Mutating a minibinder against adenosylcobinamide kinase

An arginine on a loop of adenosylcobinamide kinase, a target from the Terrabacteria group, lay where two helices of an 81-residue minibinder met. The structures and binding effects described here were all predicted by a model and should not be taken as experimental results.

Target sequence: MKVLITGGVRSGKSSFAEKLATSFGEKVVYVATATAGDEEMRERIAKHQSRRPPNWVTVEEPVNLRDVLLTARGDAVLVDCLTLWVTNLLLKEEDVVGKAYEVVEIFPRITVPLIFVTNEVGSGIVPDNPLARKFRDVAGLVNQVFAKYCDEVYLTVAGIPVKIKGVN

Starting binder: GKSREELMEEMVENAKELLAKTDDPVAIFVLTFIIEYVQEAIDLKPDDISEEDFDEVKDFYFGHMSAVKKLLERLEAKKNQ

In silico complex, binder last:
């Protein structure tokens, strides 16, 4: 089972993702794409770890999702989040869409349920730099790649998850 | 202390200050995205925002700001070579 969860700010996507992960079992591998780069991030990471169920294991991996997914062991893997992962790749000048394909191509090799959290890419503020606009489009394409290769896709709206792709 | 709305307004202003100082296209995209996301949270009336939702905004903001600040530090170090 490969699941993509998307939504806007205050949509309830994190709460739904945690509930879904727990539905597969008690041992969830939580893959954090954020790093403890400063004191604020260290405090936030610690706070989130303390409120998660005690059997969850946190893995910090900002870049190499493919490697983490191939080695993760548990009842489910929850990746939080693709949006920051894309930012991390852009900052390293990686081929972001190519990296997204490298991740989804291993899905047939993974038997553990995978849950990916992402954000809807907004359309409000348009950068005046043409290359910056291209990077915004790239972030949207990554969400499309994951949506294409996941078995189910949910859009969370006002705390309500709506299945927009999948059987049932 | 500051209200959750005042904190989010500070997040937007901090990102705008960095945005005004850079011409790097990746930094421009990331900072614009931060401003967009946090402004949307403000526009949804932050006085009603739950602790869980506010934590999500802070996670987004601090995660992306940490990443872009590392880029900006790297670019500044390159200029000083």
């Amino acid at each position: 089972m490969k699941v993509l969860i998307t939504g806007g700010v205050r949509s309830g996507k994190s709460s739904f993702a945690e509930k879904l992960a727990t539905s597969f079992g008690e041992k969830v591998v939580y893959v954090a794409t954020a790093t403890a780069g400063d004191e604020e991030m260290r405090e936030r990471i610690a706070k989130h770890q303390s409120r998660r169920p005690p059997n969850w294991v946190t893995v910090e991996e900002p870049v190499n999702l493919r490697d983490v997914l191939l080695t993760a062991r548990g009842d489910a893997v929850l990746v939080d989040c693709l949006t920051l992962w894309v930012t991390n790749l852009l900052l390293k000048e990686e081929d972001v869409v190519g990296k997204a394909y490298e991740v989804v191509e291993i899905f047939p090799r993974i038997t553990v349920p995978l849950i990916f959290v992402t954000n809807e890419v907004g359309s409000g503020i348009v950068p005046d730099n043409p290359l910056a606009r291209k990077f915004r489009d790239v972030a949207g394409l990554v969400n499309q790649v994951f949506a294409k290769y996941c078995d189910e896709v949910y859009l969370t709206v006002a705390g309500i998850p709506v299945k927009i792709k999948g059987v049932n | 202390g500051k209200s959750r709305e005042e904190l989010m307004e500070e997040m937007v202003e901090n990102a705008k200050e960095l945005l005004a100082k850079t011409d790097d296209p990746v930094a421009i995209f990331v900072l614009t995205f931060i401003i967009e996301y946090v402004q949307e949270a403000i526009d949804l009336k932050p006085d009603d925002i739950s602790e869980e939702d506010f934590d999500e905004v802070k996670d987004f903001y601090f995660g992306h700001m940490s990443a872009v600040k590392k880029l900006l530090e790297r670019l500044e170090a390159k200029k000083n070579q």

That arginine was Arg10. From there, binder helix 2 ran toward the target's hydrophobic Leu90, Leu91 and Phe135, while helix 3 passed its basic Arg44, Lys47 and Arg51. Each mutant was made from, and compared with, the best binder so far, called the template.

The mutant A41I/G63V ranked far worse than the starting design. On binder helix 2, Ile41 touched target Val9 as alanine had. On helix 3, Gly63 had only grazed target Met41 and Leu84, whereas valine pressed against both and Ala34. Binder Glu36 lost its hydrogen bond to target Gly124. Added bulk may have displaced the helices, though neither mutation was tested alone.

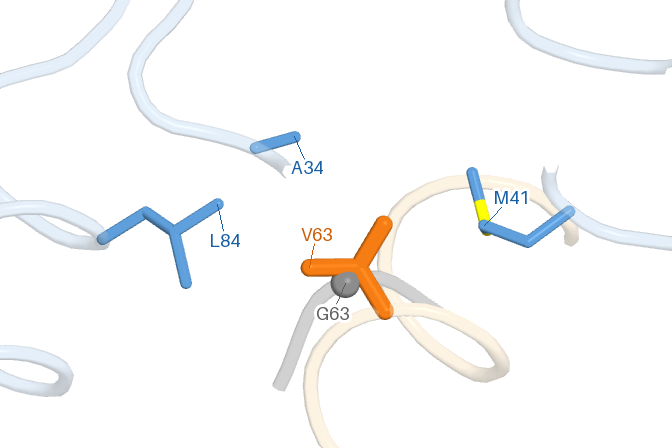
G63V beside target Ala34, Met41 and Leu84, with the old side chain gray, the new one orange and target residues blue. Dashes in these pictures mark polar contacts in a single prediction; the text counts only contacts that most of the models share.

Predicted binding was weaker for V26M/D53W. On binder helix 2, Val26 had reached target Leu90, Leu91 and Phe135, but methionine kept only Leu90. On helix 3, tryptophan lay against target Val9 and Arg10 but gave up Asp53's salt bridge to the arginine. Either loss could have mattered.

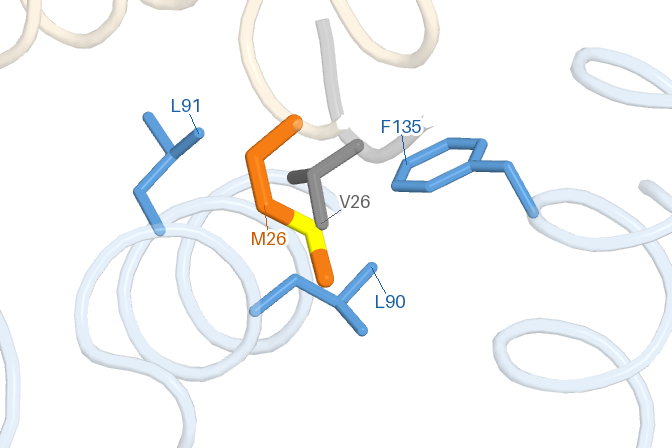
V26M with target Leu90, Leu91 and Phe135.

With A41I/D53N/L71I, the modelled interface deteriorated. The binder's new isoleucines kept the existing contacts with target Val9 and Leu91. Neutral Asn53 stayed against target Arg10 without a salt bridge, and binder Leu44 lost its backbone hydrogen bond there, suggesting a looser hold on this loop.

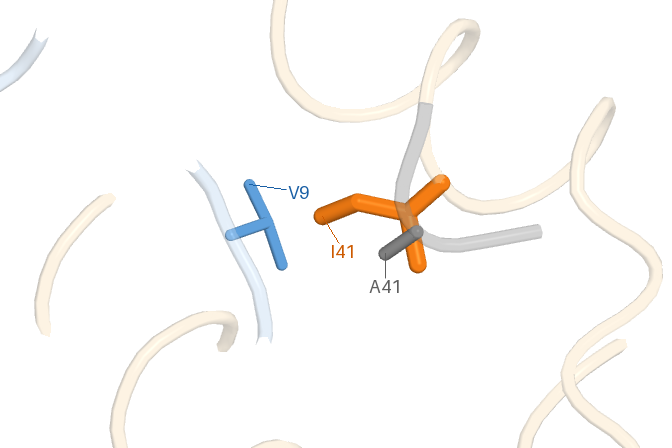
A41I with target Val9.

Y37F/E40L/D53S greatly reduced predicted binding. On binder helix 2, Phe37 and Leu40 met target Val9 like their predecessors, so their greater hydrophobicity brought no new partners. Serine at 53 removed the salt bridge to target Arg10, but the contacts did not explain the size of the drop.

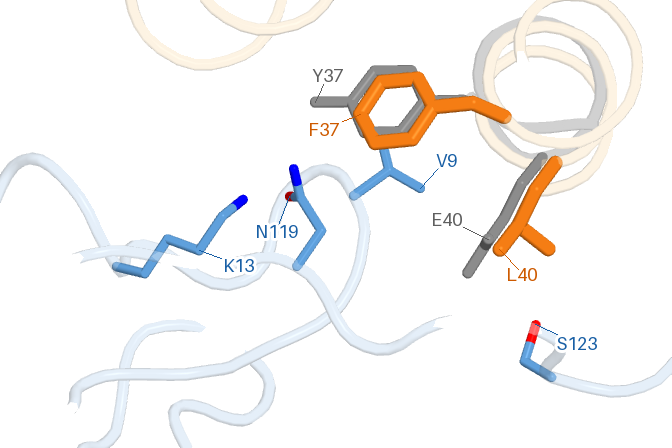
Y37F and E40L with target Val9, Lys13, Asn119 and Ser123.

V26I/K45G/L71Y ranked better and became the template. Binder Ile26, branched like valine, retained target Leu90, Leu91 and Phe135, while Tyr71 on helix 3 stayed on Leu91, now joined by binder Val30. Glycine in the binder's loop, like the lysine before it, only brushed target Arg10. Fuller packing or a more flexible loop may have helped.

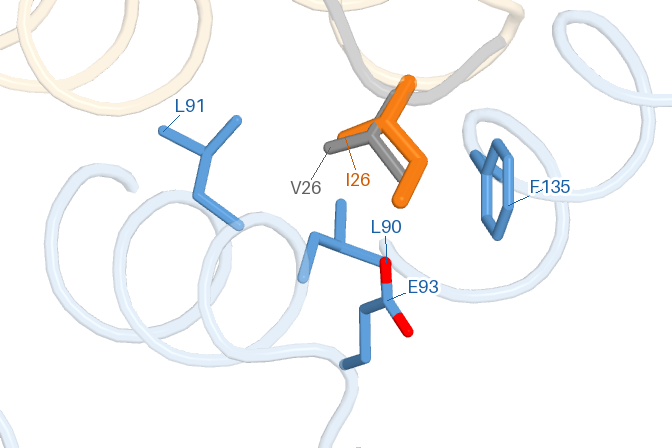
V26I with target Leu90, Leu91, Glu93 and Phe135.

Predicted binding was stronger with F33E/V68L, and both mutations were carried forward. On binder helix 2, Phe33 had rested on target Thr83; glutamate instead sat at the fringe of target Arg136, which formed a salt bridge with binder Glu36. On helix 3, Leu68 remained marginal to target Leu91. Negative charge near the arginine was a plausible benefit, although it was not isolated.

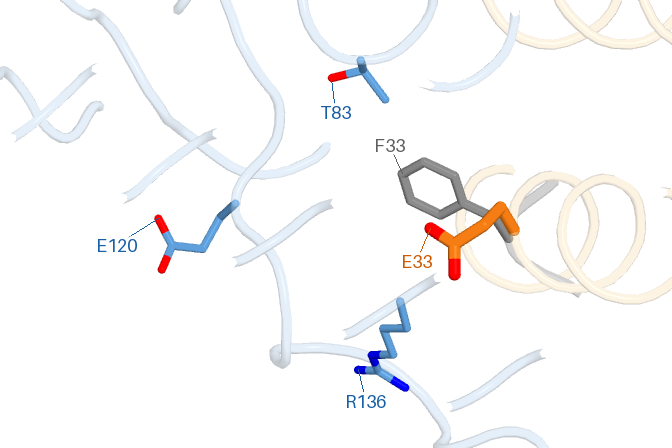
F33E with target Thr83, Glu120 and Arg136.

F62Y left predicted binding unchanged, and the template stayed. Either ring on binder helix 3 lay against target Glu40 and Arg44, and the added hydroxyl found no hydrogen-bond partner on the target.

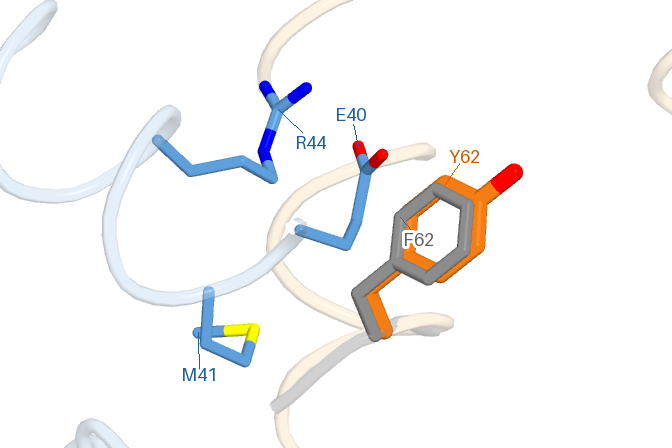
F62Y with target Glu40, Met41 and Arg44.

I28Y/A41W/K70S ranked worse. Tyr28 on binder helix 2 added a hydrogen bond to the backbone of target Pro127, while Ser70 lost the lysine's faint contacts. Binder Trp41 covered target Val9 and Arg10, but backbone hydrogen bonds from binder positions 41 and 45 to Arg10 disappeared. The large ring may have crowded that arginine.

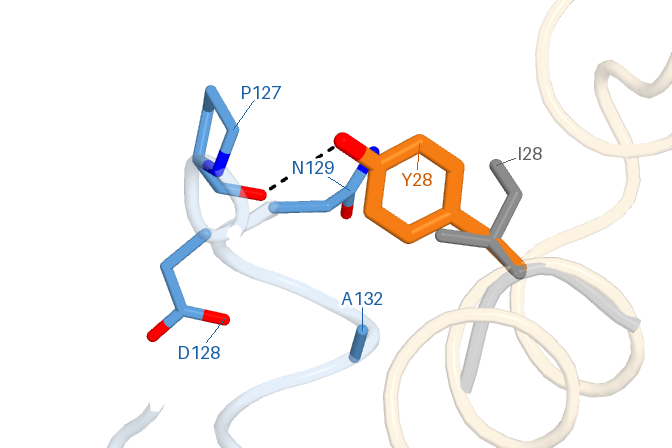
I28Y with target Pro127, Asp128, Asn129 and Ala132.

S66L ranked about level with the template and was not kept. Serine on binder helix 3 had skimmed the target, whereas leucine settled against target Thr35, Gly37 and Met41. Binder Asp55 lost its salt bridge to target Arg44, perhaps offsetting the new packing.

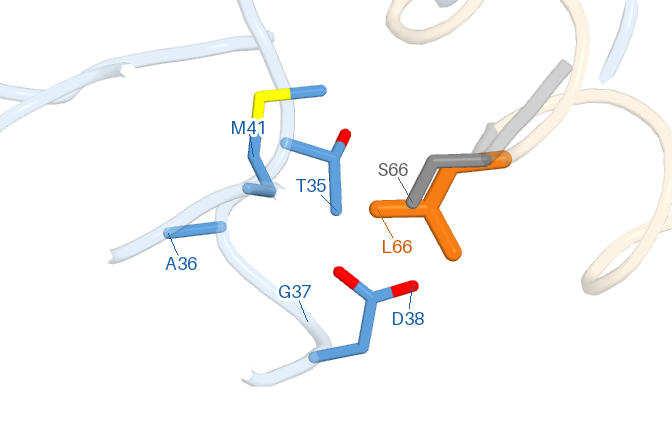
S66L with target Thr35, Gly37, Asp38 and Met41.

The modelled interface deteriorated with L44D/D59Q/L68A. Asp59 on binder helix 3 had made a salt bridge to target Arg44 and a hydrogen bond to His48; glutamine made neither. Binder Asp55 also let go of Arg44. Binder positions 44 and 68 kept their contacts, pointing to the disrupted polar network as a likely cause.

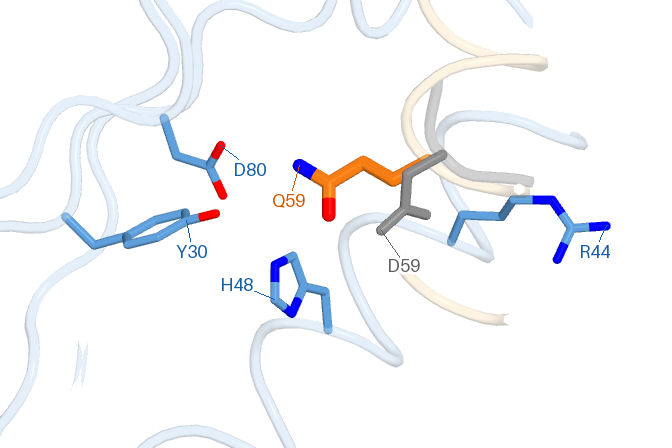
D59Q with target Tyr30, Arg44, His48 and Asp80.

L44G made no appreciable difference to predicted binding and was set aside. At the end of binder helix 2, leucine's packing against target Arg10 gave way to a backbone hydrogen bond, apparently an even trade.

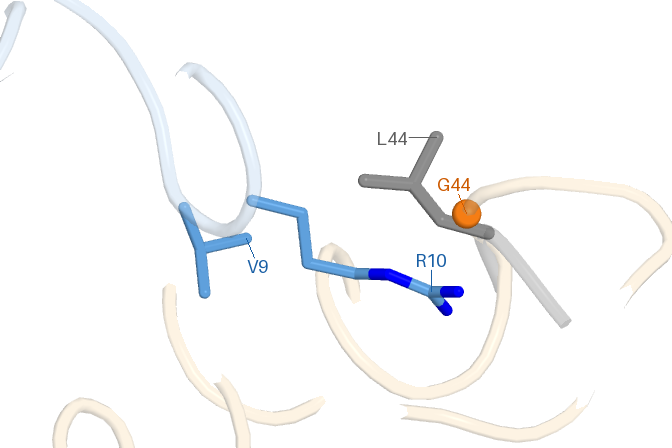
L44G with target Val9 and Arg10.

Predicted binding was reduced by G45L/D59F. Leucine in the binder's loop lost glycine's backbone hydrogen bond to target Arg10. Binder Phe59 nestled among target Ala34, Met41, Ile45 and His48, but neither it nor Asp55 paired with target Arg44. Hydrophobic contact seemed a poor substitute for these polar links.

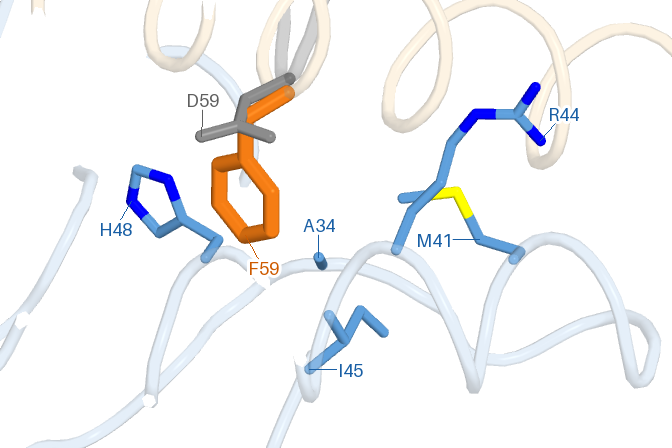
D59F with target Ala34, Met41, Arg44, Ile45 and His48.

E36R/K70E ranked about the same, leaving the template in place. The charge reversal on binder helix 2 removed Glu36's salt bridge to target Arg136 and loosened its contact with Ile125, while binder Glu70 had no lasting partner. The contacts did not explain why this was tolerated.

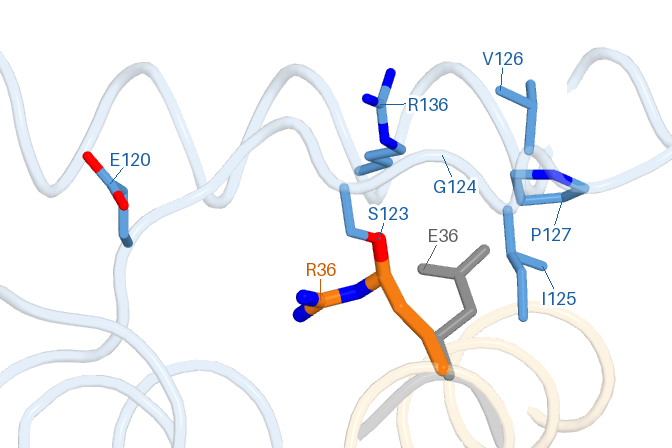
E36R with target Glu120, Ser123, Ile125 and Arg136.

F29K weakened predicted binding. Phe29 on binder helix 2 had fitted among target Leu90, Ala132, Phe135 and Arg136. Lysine reached only Phe135, which binder Ile26 no longer touched. A flexible, positive side chain probably suited this largely hydrophobic pocket poorly, especially beside an arginine.

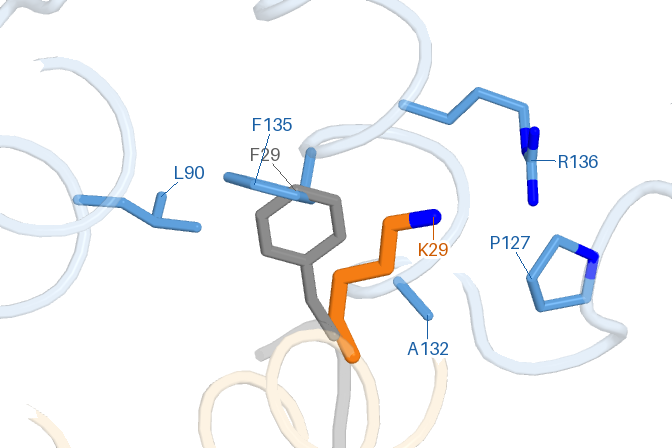
F29K with target Leu90, Ala132, Phe135 and Arg136.

The modelled interface improved with A67P, which entered the template. Alanine on binder helix 3 had scarcely reached target Asn88 and Leu91, whereas proline sat against Leu91. Binder Thr32, Ile35 and Glu36 gained contacts with target Val126, although binder Glu56 lost its salt bridge to target Lys13. Proline often bends helices, and here it may have adjusted how the binder was seated.

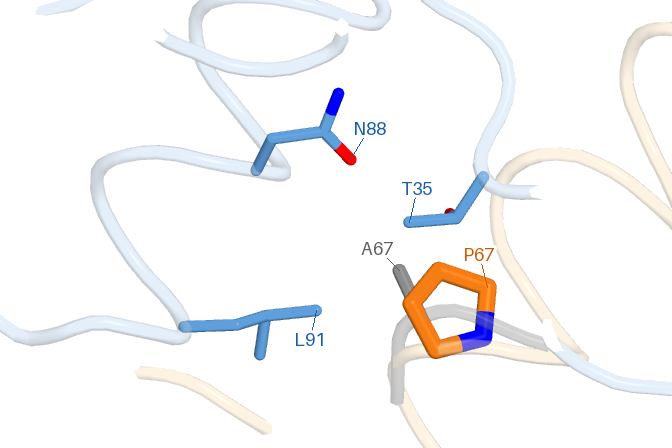
A67P with target Thr35, Asn88 and Leu91.

Predicted binding was unchanged by F62W, which was not retained. The larger ring on binder helix 3 kept target Glu40 but lost Arg44, suggesting that this particular packing mattered little.

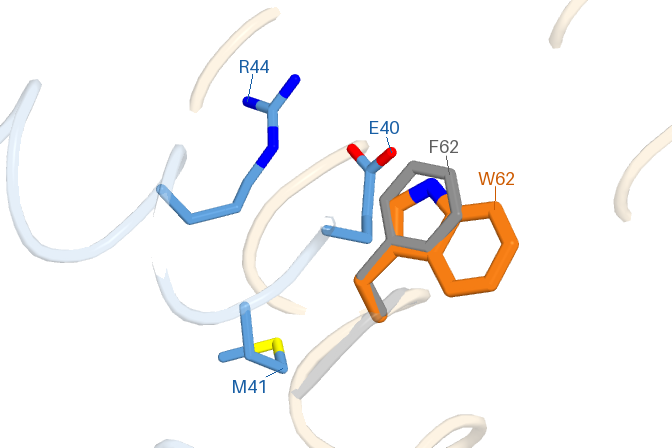
F62W with target Glu40, Met41 and Arg44.

E33Q/S66K ranked alongside the template and did not replace it. Binder Glu33 by now formed a salt bridge with target Arg136, which glutamine exchanged for contact with Val121. Binder Lys66 replaced serine's hydrogen bond to target Asp38 with salt bridges to target Asp38 and Glu40. Gain and loss may have cancelled.

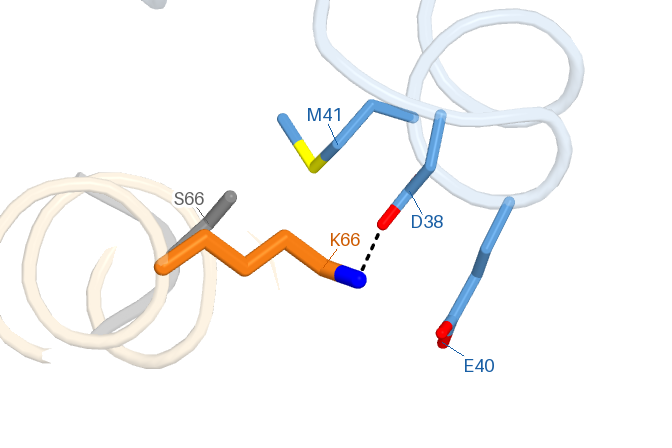
S66K with target Asp38, Glu40 and Met41.

F29W/K58Y/D59Y ranked worse. Binder Trp29 extended its packing to target Ala132 and Ala139, and Tyr58 removed a positive charge near target Arg44 and Lys47. However, binder Tyr59 gave up aspartate's salt bridge to target Arg44 and hydrogen bond to His48, and helix 2 lost contacts around target Val126. These losses possibly outweighed the gains.

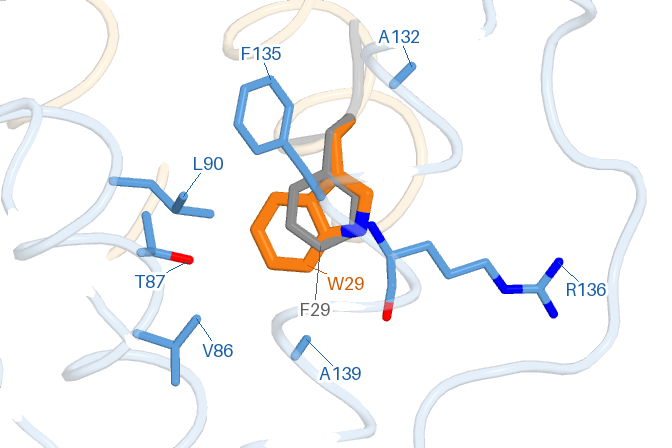
F29W with target Leu90, Ala132, Phe135, Arg136 and Ala139.

The best design overall carried V26I/F33E/K45G/A67P/V68L/L71Y and ranked far better than the start, with a confidently predicted interface.

Final binder: GKSREELMEEMVENAKELLAKTDDPIAIFVLTEIIEYVQEAIDLGPDDISEEDFDEVKDFYFGHMSPLKKYLERLEAKKNQ

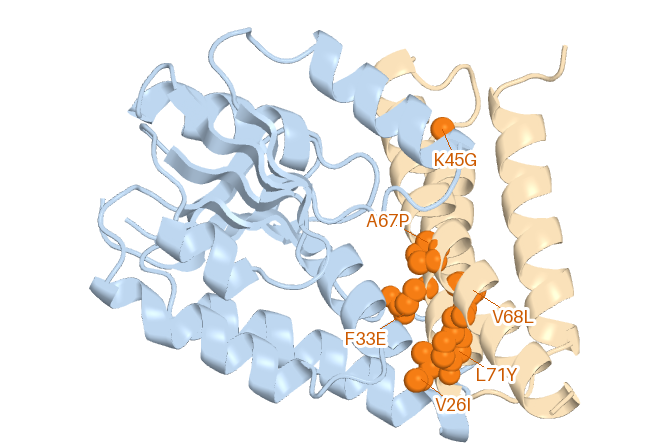
The final complex, with the target pale blue, the binder pale orange and side chains that differ from the start as orange spheres.

Against the target's hydrophobic patch of Leu90, Leu91 and Phe135, the predictions favored a binder with phenylalanine at 29 and proline at 67, both supported by single mutations. Branched Ile26, Leu68 and Tyr71 completed that surface. Like Gly45 in the loop and Glu33 opposite target Arg136, they arrived in combinations and could not be credited individually.

At the target's charged sites, the predictions favored binder Asp53 facing Arg10, a small residue at binder position 41 nearby, and binder Asp59 facing Arg44 and His48. Every mutant that replaced either aspartate or enlarged Ala41 ranked lower, though always with other mutations present. Binder positions 44, 62 and 66 tolerated the single substitutions tried. The changes to avoid, by these predictions, were lysine at 29, bulk at 41 and possibly 63, and trading either aspartate's salt bridge for more hydrophobic contact.